Designing a minibinder against a YigZ family protein

The target is a YigZ family protein: MVEKYTTIYEDHEAEIVEKKSRFIAVIKHVETEEEVKSVLDAFRKKYWDANHHVFAYTIGLKQPYERCSDDGEPSGTAGMPVLEVIRGHALRNVMVMVTRYFGGTLLGTGGLVRAYGGSTKEAIATAAIVENILYYCMDIKVDYTLSGKVQYELLQEDYTIHHTAYLDQVVYKVLVDYPRHEAFVKKMMDLTSGVVEIVDHGLCYGEHGDGEITLHDI

The starting binder is: QDLDFDFDKPPDAAFEFLYNLLQKNPSKEKISEFFFRFATEDFDDDDFLEALKELLEELKKEQ

Structure prediction before any mutation:
Amino acid sequence: MVEKYTTIYEDHEAEIVEKKSRFIAVIKHVETEEEVKSVLDAFRKKYWDANHHVFAYTIGLKQPYERCSDDGEPSGTAGMPVLEVIRGHALRNVMVMVTRYFGGTLLGTGGLVRAYGGSTKEAIATAAIVENILYYCMDIKVDYTLSGKVQYELLQEDYTIHHTAYLDQVVYKVLVDYPRHEAFVKKMMDLTSGVVEIVDHGLCYGEHGDGEITLHDI
Amino acid sequence: QDLDFDFDKPPDAAFEFLYNLLQKNPSKEKISEFFFRFATEDFDDDDFLEALKELLEELKKEQ
Repeated sequence: MVEKYTTIYEDHEAEIVEKKSRFIAVIKHVETEEEVKSVLDAFRKKYWDANHHVFAYTIGLKQPYERCSDDGEPSGTAGMPVLEVIRGHALRNVMVMVTRYFGGTLLGTGGLVRAYGGSTKEAIATAAIVENILYYCMDIKVDYTLSGKVQYELLQEDYTIHHTAYLDQVVYKVLVDYPRHEAFVKKMMDLTSGVVEIVDHGLCYGEHGDGEITLHDI
Repeated sequence: QDLDFDFDKPPDAAFEFLYNLLQKNPSKEKISEFFFRFATEDFDDDDFLEALKELLEELKKEQ
């Protein structure tokens, strides 16, 4: 379990042309070897007329399991460049698959390395990269007379209010970043002279991309 | 010994040398990082050869 990591959830594809050859790089989110197998089978079916279905993937967060394949390209010219680009972007739980359609001009070993690396770089650069951050998902329940004071403090300390419910009390659903959990609880108790009700729902990952934070269960 | 490359050879020979160097030294971070840069950055032949020369000089100092 890590405090944060980057991944890609939305399927993405990019194409580059190198010396008339087309390189098509496809990115998919994967968390298991079973998913890798399924994704690769679909890729080979879609690009059935290509000679090579190169891939690399990383699964897991702290000590990822990593694999690559040249799939008939010269050893080290295809899979390894793809994997090194994934590693260089510190991505987790992604698979990149690359195929090429030969365009009549040989690239040589160095050209293949740059094309497989470059197509992967282009695909990642144009993909929707997201950051998952580890939070405690906390409910903060206070009387309406204290709600303004609580909300002000949450905003001043830059805590994330994921949702607010207006019931018989005001309930703030707060995402408390992992390192600030103890300080947060102490602050809420001190701020309300102990009358706040705090419900700790445990850990989750919050996905940060382009607006609202999507929550992922652990 | 294995760090001597004849820079009068064509640029493709320099790449083959780098690839073999990586294969023989898979845990050497400087070699792996240089290979990654070659795979992802826009190198022309002169820049690549100059950078490879610098890498080899640096590696020789570590022997």

Every structure and every effect on binding here comes from a prediction model's assessment of the interface, and none is measured.

The first trial is p.Glu16Gln in binder helix 1. The starting design has no reliable pose, so Glu16 has no contacts to describe. Predicted affinity increases, and this variant becomes the reference, the design that further changes build on. Gln16 hydrogen bonds to the backbone of target Ser75, where a neutral amide may fit better than a negative charge.

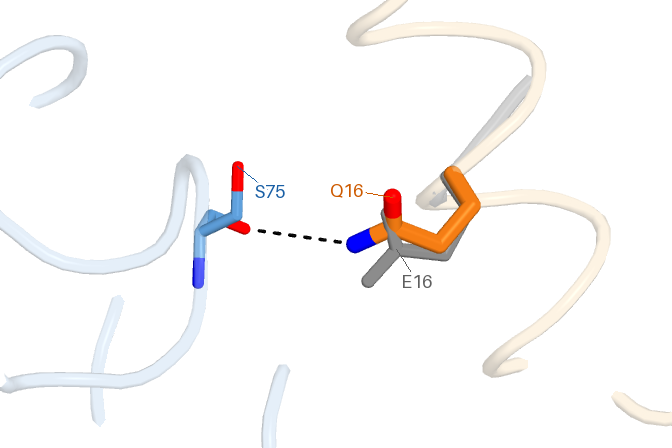
The p.Glu16Gln change, with the old binder overlaid on the new pose, the old side chain gray, the new one orange and target Ser75 blue. Only one of the repeated predictions is pictured each time, with dashes for its possible hydrogen bonds; only those that persist from model to model count as bonds in the text.

Next comes p.Phe15Tyr, adding a hydroxyl to a ring that rests against target Gly76, Thr109 and Val113. Predicted affinity hardly moves, so the reference stands. Tyr15 still packs against Thr109 and Val113 and hydrogen bonds to the Gly76 backbone, perhaps just repaying the cost of taking the hydroxyl out of water.

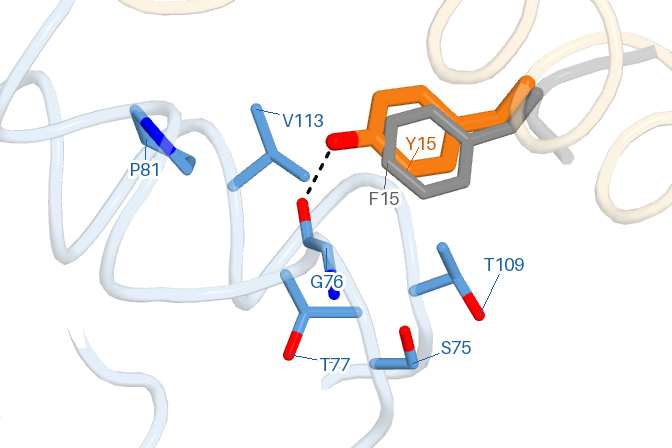
The p.Phe15Tyr change beside target Gly76, Thr109 and Val113.

In helix 2, p.Phe38Ala removes a ring that lies against target Val113. This is expected to help, and it is kept. Ala38 only grazes target Val113 and Arg114. Elsewhere, binder Tyr19 gains packing with target Ser75, and binder Phe48 with target Thr109 and Gly110, while binder Leu22 and Phe36 lose target Glu84 and His89, respectively. Less bulk probably lets the binder settle differently.

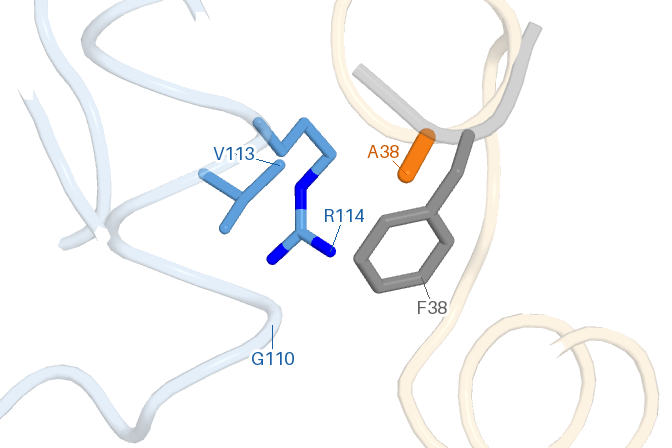
The p.Phe38Ala change near target Gly110, Val113 and Arg114.

Now p.Phe15Tyr is tried on this reference, where Phe15 touches target Gly76, Thr77, Thr109 and Val113. Predicted affinity increases sharply, and the change is carried forward. Tyr15 packs against target Thr109, Gly110 and Val113 and hydrogen bonds to Arg114. Binder Asp12 gains target Thr109, and binder Leu22 and Phe36 recover their lost contacts, though Phe48 loses its packing and Ala39 a backbone hydrogen bond. Only p.Phe38Ala separates the two tyrosine trials, so removing that ring may give Tyr15 room to reach the arginine.

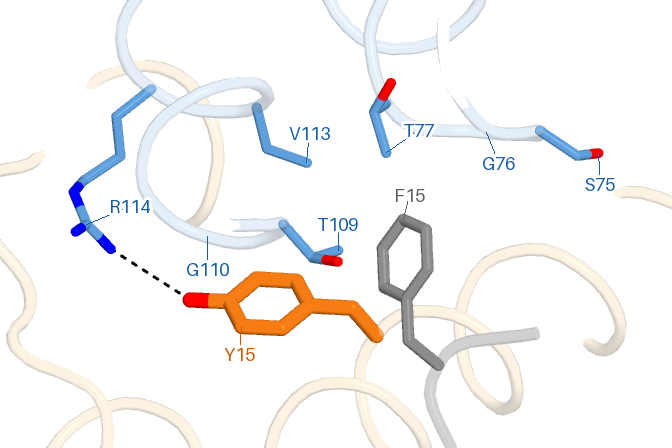
The p.Phe15Tyr change with target Thr109, Gly110, Val113 and Arg114.

With p.Ala39Trp, a large ring replaces a helix 2 methyl group nestled against target Pro81. It is expected to hurt badly and is dropped. The binder can no longer be placed reliably, probably because the tryptophan has no room.

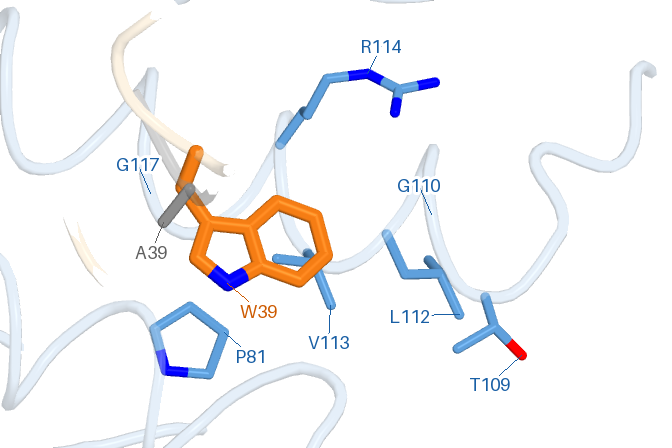
The p.Ala39Trp variant overlaid on the reference pose, near target Pro81, Val113 and Gly117.

On the same helix, p.Ser32Val replaces a serine that hydrogen bonds to target Glu84. Predicted affinity decreases steeply, so Ser32 stays. No dependable pose emerges. Valine has no hydroxyl to offer the carboxylate, and its branched shape may also suit the helix poorly.

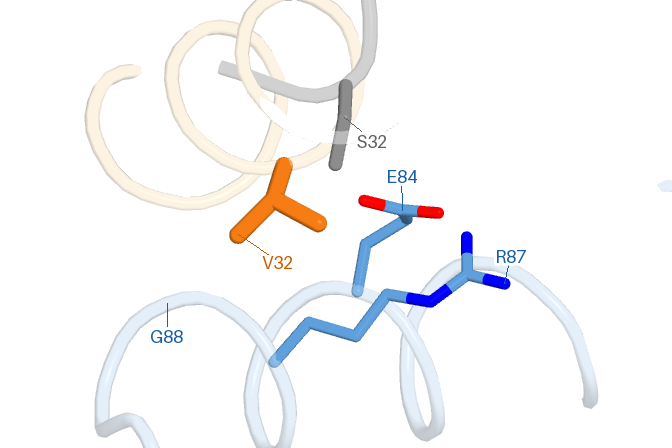
The p.Ser32Val variant overlaid on the reference pose, beside target Glu84, Arg87 and Gly88.

In helix 1, p.Asp12Glu lengthens an acidic side chain that leans on target Thr109. No real effect on binding is expected, and the reference keeps Asp12. Glu12 makes the same contact, suggesting that a little extra length is tolerated.

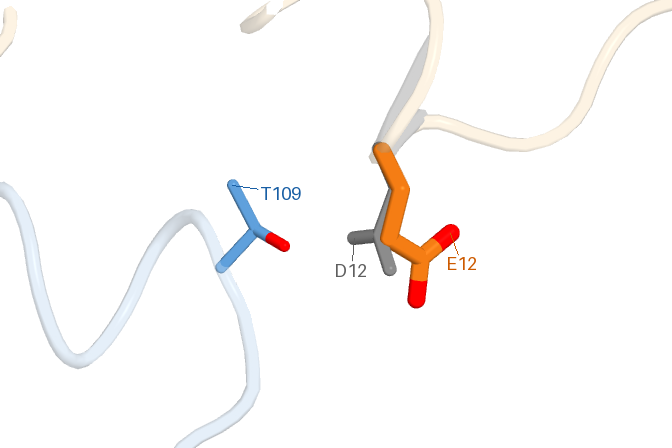
The p.Asp12Glu change next to target Thr109.

The pair p.Asp12Asn + p.Asp45Glu alters that contact with target Thr109 along with a helix 3 aspartate that brushes target Arg114. Predicted affinity decreases greatly, and neither change is kept. The pose becomes uncertain. Losing the charge at binder position 12 could matter, but so could lengthening position 45, and this trial cannot separate them.

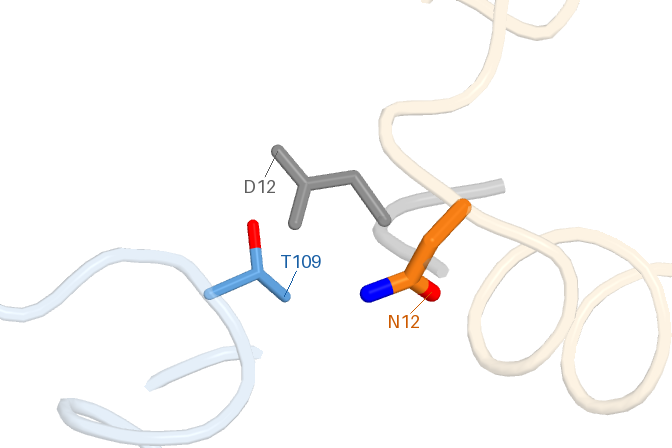
The p.Asp12Asn change overlaid on the reference pose, by target Thr109.

Then p.Phe35Tyr adds a hydroxyl to the helix 2 ring seated on target Met80, Pro81 and Glu84. This is expected to hurt a great deal, so Phe35 remains. Tyr35 keeps that packing and hydrogen bonds to the backbone of target Gly76, while binder Tyr19 loses target Ser75. These contacts hardly explain so large a drop, though burying a polar group may be costly here.

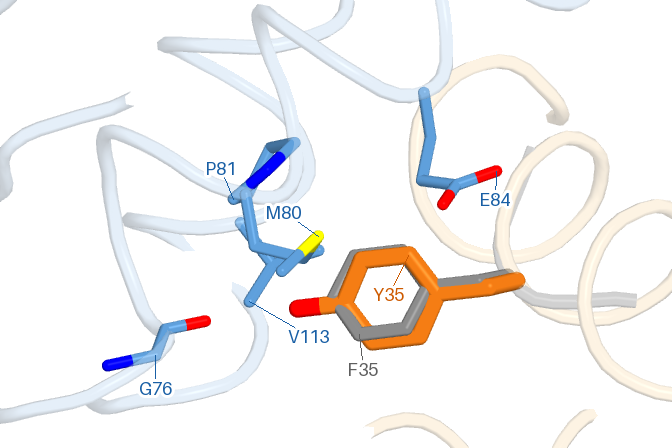
The p.Phe35Tyr change among target Gly76, Met80, Pro81 and Glu84.

With p.Asp12Tyr, an aromatic ring replaces the acid against target Thr109. The result is a large decrease in predicted affinity, and the reference holds. There is no trustworthy pose to inspect. Since glutamate is tolerated, the position may prefer a negative charge, modest bulk or both.

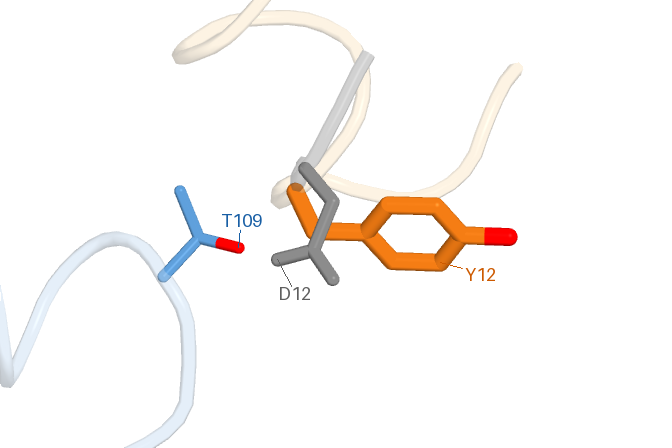
The p.Asp12Tyr change beside target Thr109.

The trial p.Ser27Asn + p.Ala51Gly changes a loop residue and a helix 3 residue, neither in consistent contact with the target. Together they are expected to help, and both join the reference. Asn27 lightly touches target Arg87, Gly51 still has no lasting contact, and the backbone of binder Pro26 gains a hydrogen bond to Arg87. A better positioned loop is plausible, but neither change can be credited alone.

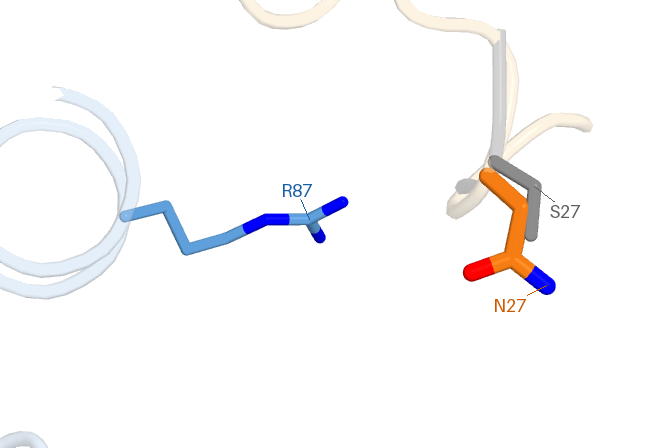
The p.Ser27Asn change near target Arg87.

In another loop, p.Phe43Glu + p.Asp44Ser replaces a phenylalanine whose backbone hydrogen bonds to target Arg114 and an aspartate with no regular target partner. Predicted affinity increases, and both are kept. Glu43 and Ser44 only skim Arg114, but binder Asp45 now forms a salt bridge with it, while binder Ala39 loses its packing against target Pro81. The pair may work indirectly, by presenting Asp45 to the arginine.

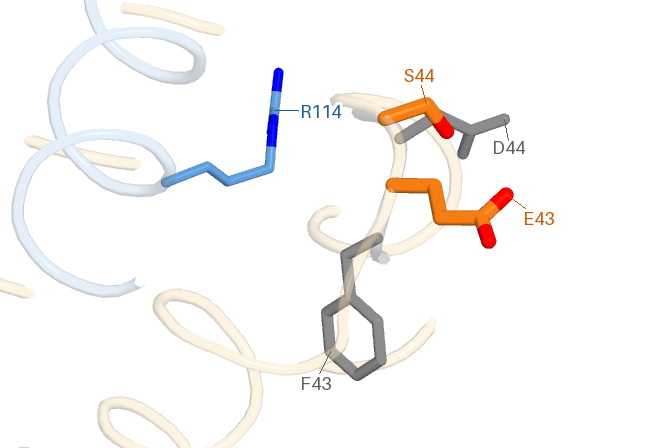
The p.Phe43Glu + p.Asp44Ser changes around target Arg114.

Back in helix 2, p.Ser32Asp + p.Phe36Asp replaces the serine bonded to target Glu84 and the ring covering target Val85, Gly88 and His89. The combination is expected to hurt severely and is discarded. The binder has no convincing placement. Repulsion from Glu84 and lost hydrophobic packing are both reasonable suspects.

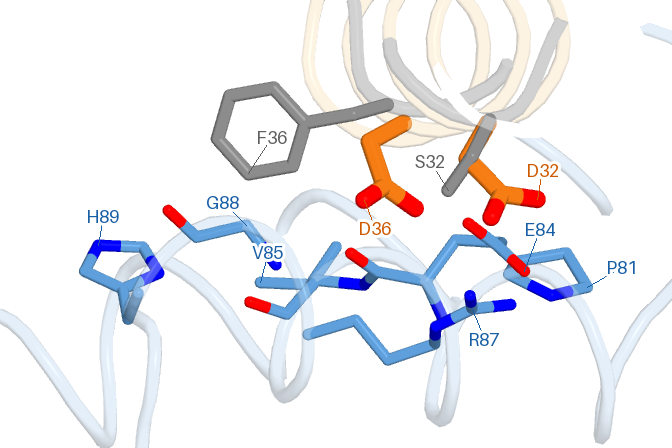
The p.Ser32Asp + p.Phe36Asp variant overlaid on the reference pose, with target Glu84, Val85, Gly88 and His89.

In p.Phe36Asp + p.Thr40Glu, the same ring is replaced together with a threonine that packs against target Val85 and Lys121 and hydrogen bonds to that lysine through its own backbone. Predicted affinity decreases sharply, leaving the reference as it is. The pose is again unresolved. Both pairs share p.Phe36Asp, which hints that charge suits this patch poorly, though that change is not tested alone.

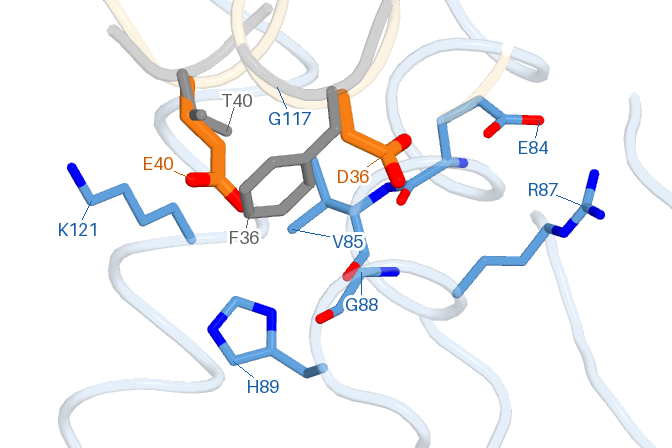
The p.Phe36Asp + p.Thr40Glu variant overlaid on the reference pose, with target Val85, His89 and Lys121.

Next, p.Ala39Gly removes the methyl group from a residue in light contact with target Pro81, Val113, Arg114, Gly117 and Gly118. It is expected to hurt, so Ala39 stays. Gly39 makes a backbone-to-backbone hydrogen bond with Gly118, but probably weakens the helix and fills the space less well. Taken with the tryptophan result, this suggests a site sized for a small side chain.

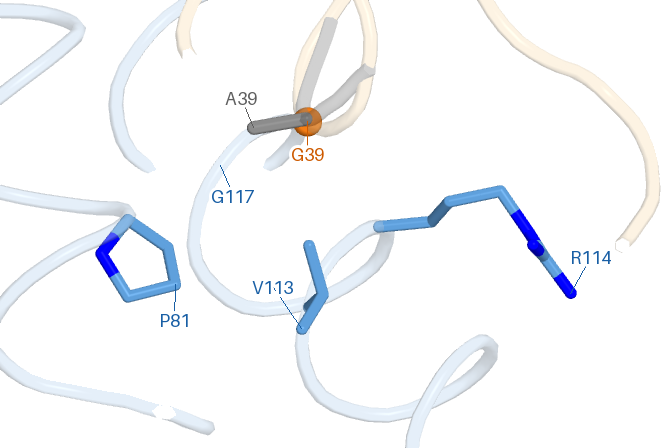
The p.Ala39Gly change facing target Pro81, Val113, Arg114 and Gly117.

The change p.Tyr15Trp enlarges the ring that sits on target Thr109, Gly110 and Val113 and hydrogen bonds to Arg114. Predicted affinity decreases, and Tyr15 is retained. Trp15 keeps the packing, and binder Phe35 gains target Val113, but Arg114 loses both the hydrogen bond and its salt bridge with binder Asp45. The tyrosine hydroxyl may help hold the arginine in place.

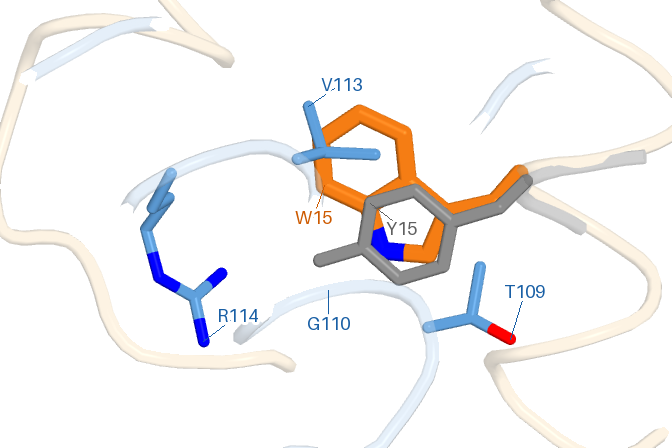
The p.Tyr15Trp change against target Thr109, Gly110, Val113 and Arg114.

With p.Glu43Asn, a neutral amide replaces the loop acid that skims target Arg114. Predicted affinity is essentially unchanged, so the reference keeps Glu43. The Asn43 backbone hydrogen bonds to Arg114, and binder Ala39 regains packing with target Pro81 and a backbone bond with target Gly118. The added contacts bring no clear benefit, and the charge at binder position 43 seems dispensable.

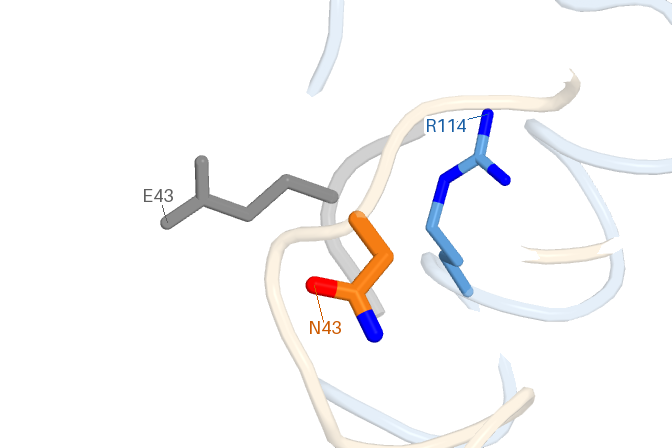
The p.Glu43Asn change beside target Arg114.

The best design overall carries p.Phe15Tyr + p.Glu16Gln + p.Ser27Asn + p.Phe38Ala + p.Phe43Glu + p.Asp44Ser + p.Ala51Gly. Its interface is confidently modelled, and its predicted affinity is far above that of the start.

Its sequence is: QDLDFDFDKPPDAAYQFLYNLLQKNPNKEKISEFFFRAATEDESDDDFLEGLKELLEELKKEQ

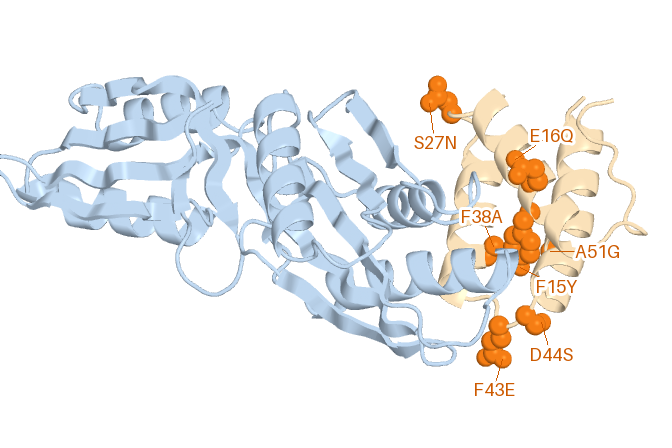
The whole final complex, with the target pale blue, the binder pale orange and side chains that differ from the start as orange spheres.

Against this target, the predictions favor aromatic packing bordered by well placed polar groups. On binder helix 2, that means phenylalanine at 35 against target Met80, Pro81 and Glu84, and probably a hydrophobic ring at 36 over target Val85, Gly88 and His89. They also favor a small hydrogen bond donor at 32 for target Glu84 and alanines at 38 and 39, with Thr40 meeting target Val85 and Lys121.

On helix 1, they favor an acid at 12 by target Thr109, a neutral amide at 16 and, once position 38 is small, tyrosine at 15, which shares target Arg114 with binder Asp45. Binder Tyr19 and Leu22 add packing around target Met80, and the backbone of binder Pro26 engages target Arg87, although those positions are not varied.

The predictions argue against tyrosine at binder positions 12 or 35, tryptophan at 15 or 39, glycine at 39, valine at 32, and an acid at 36 paired with another at 32 or 40.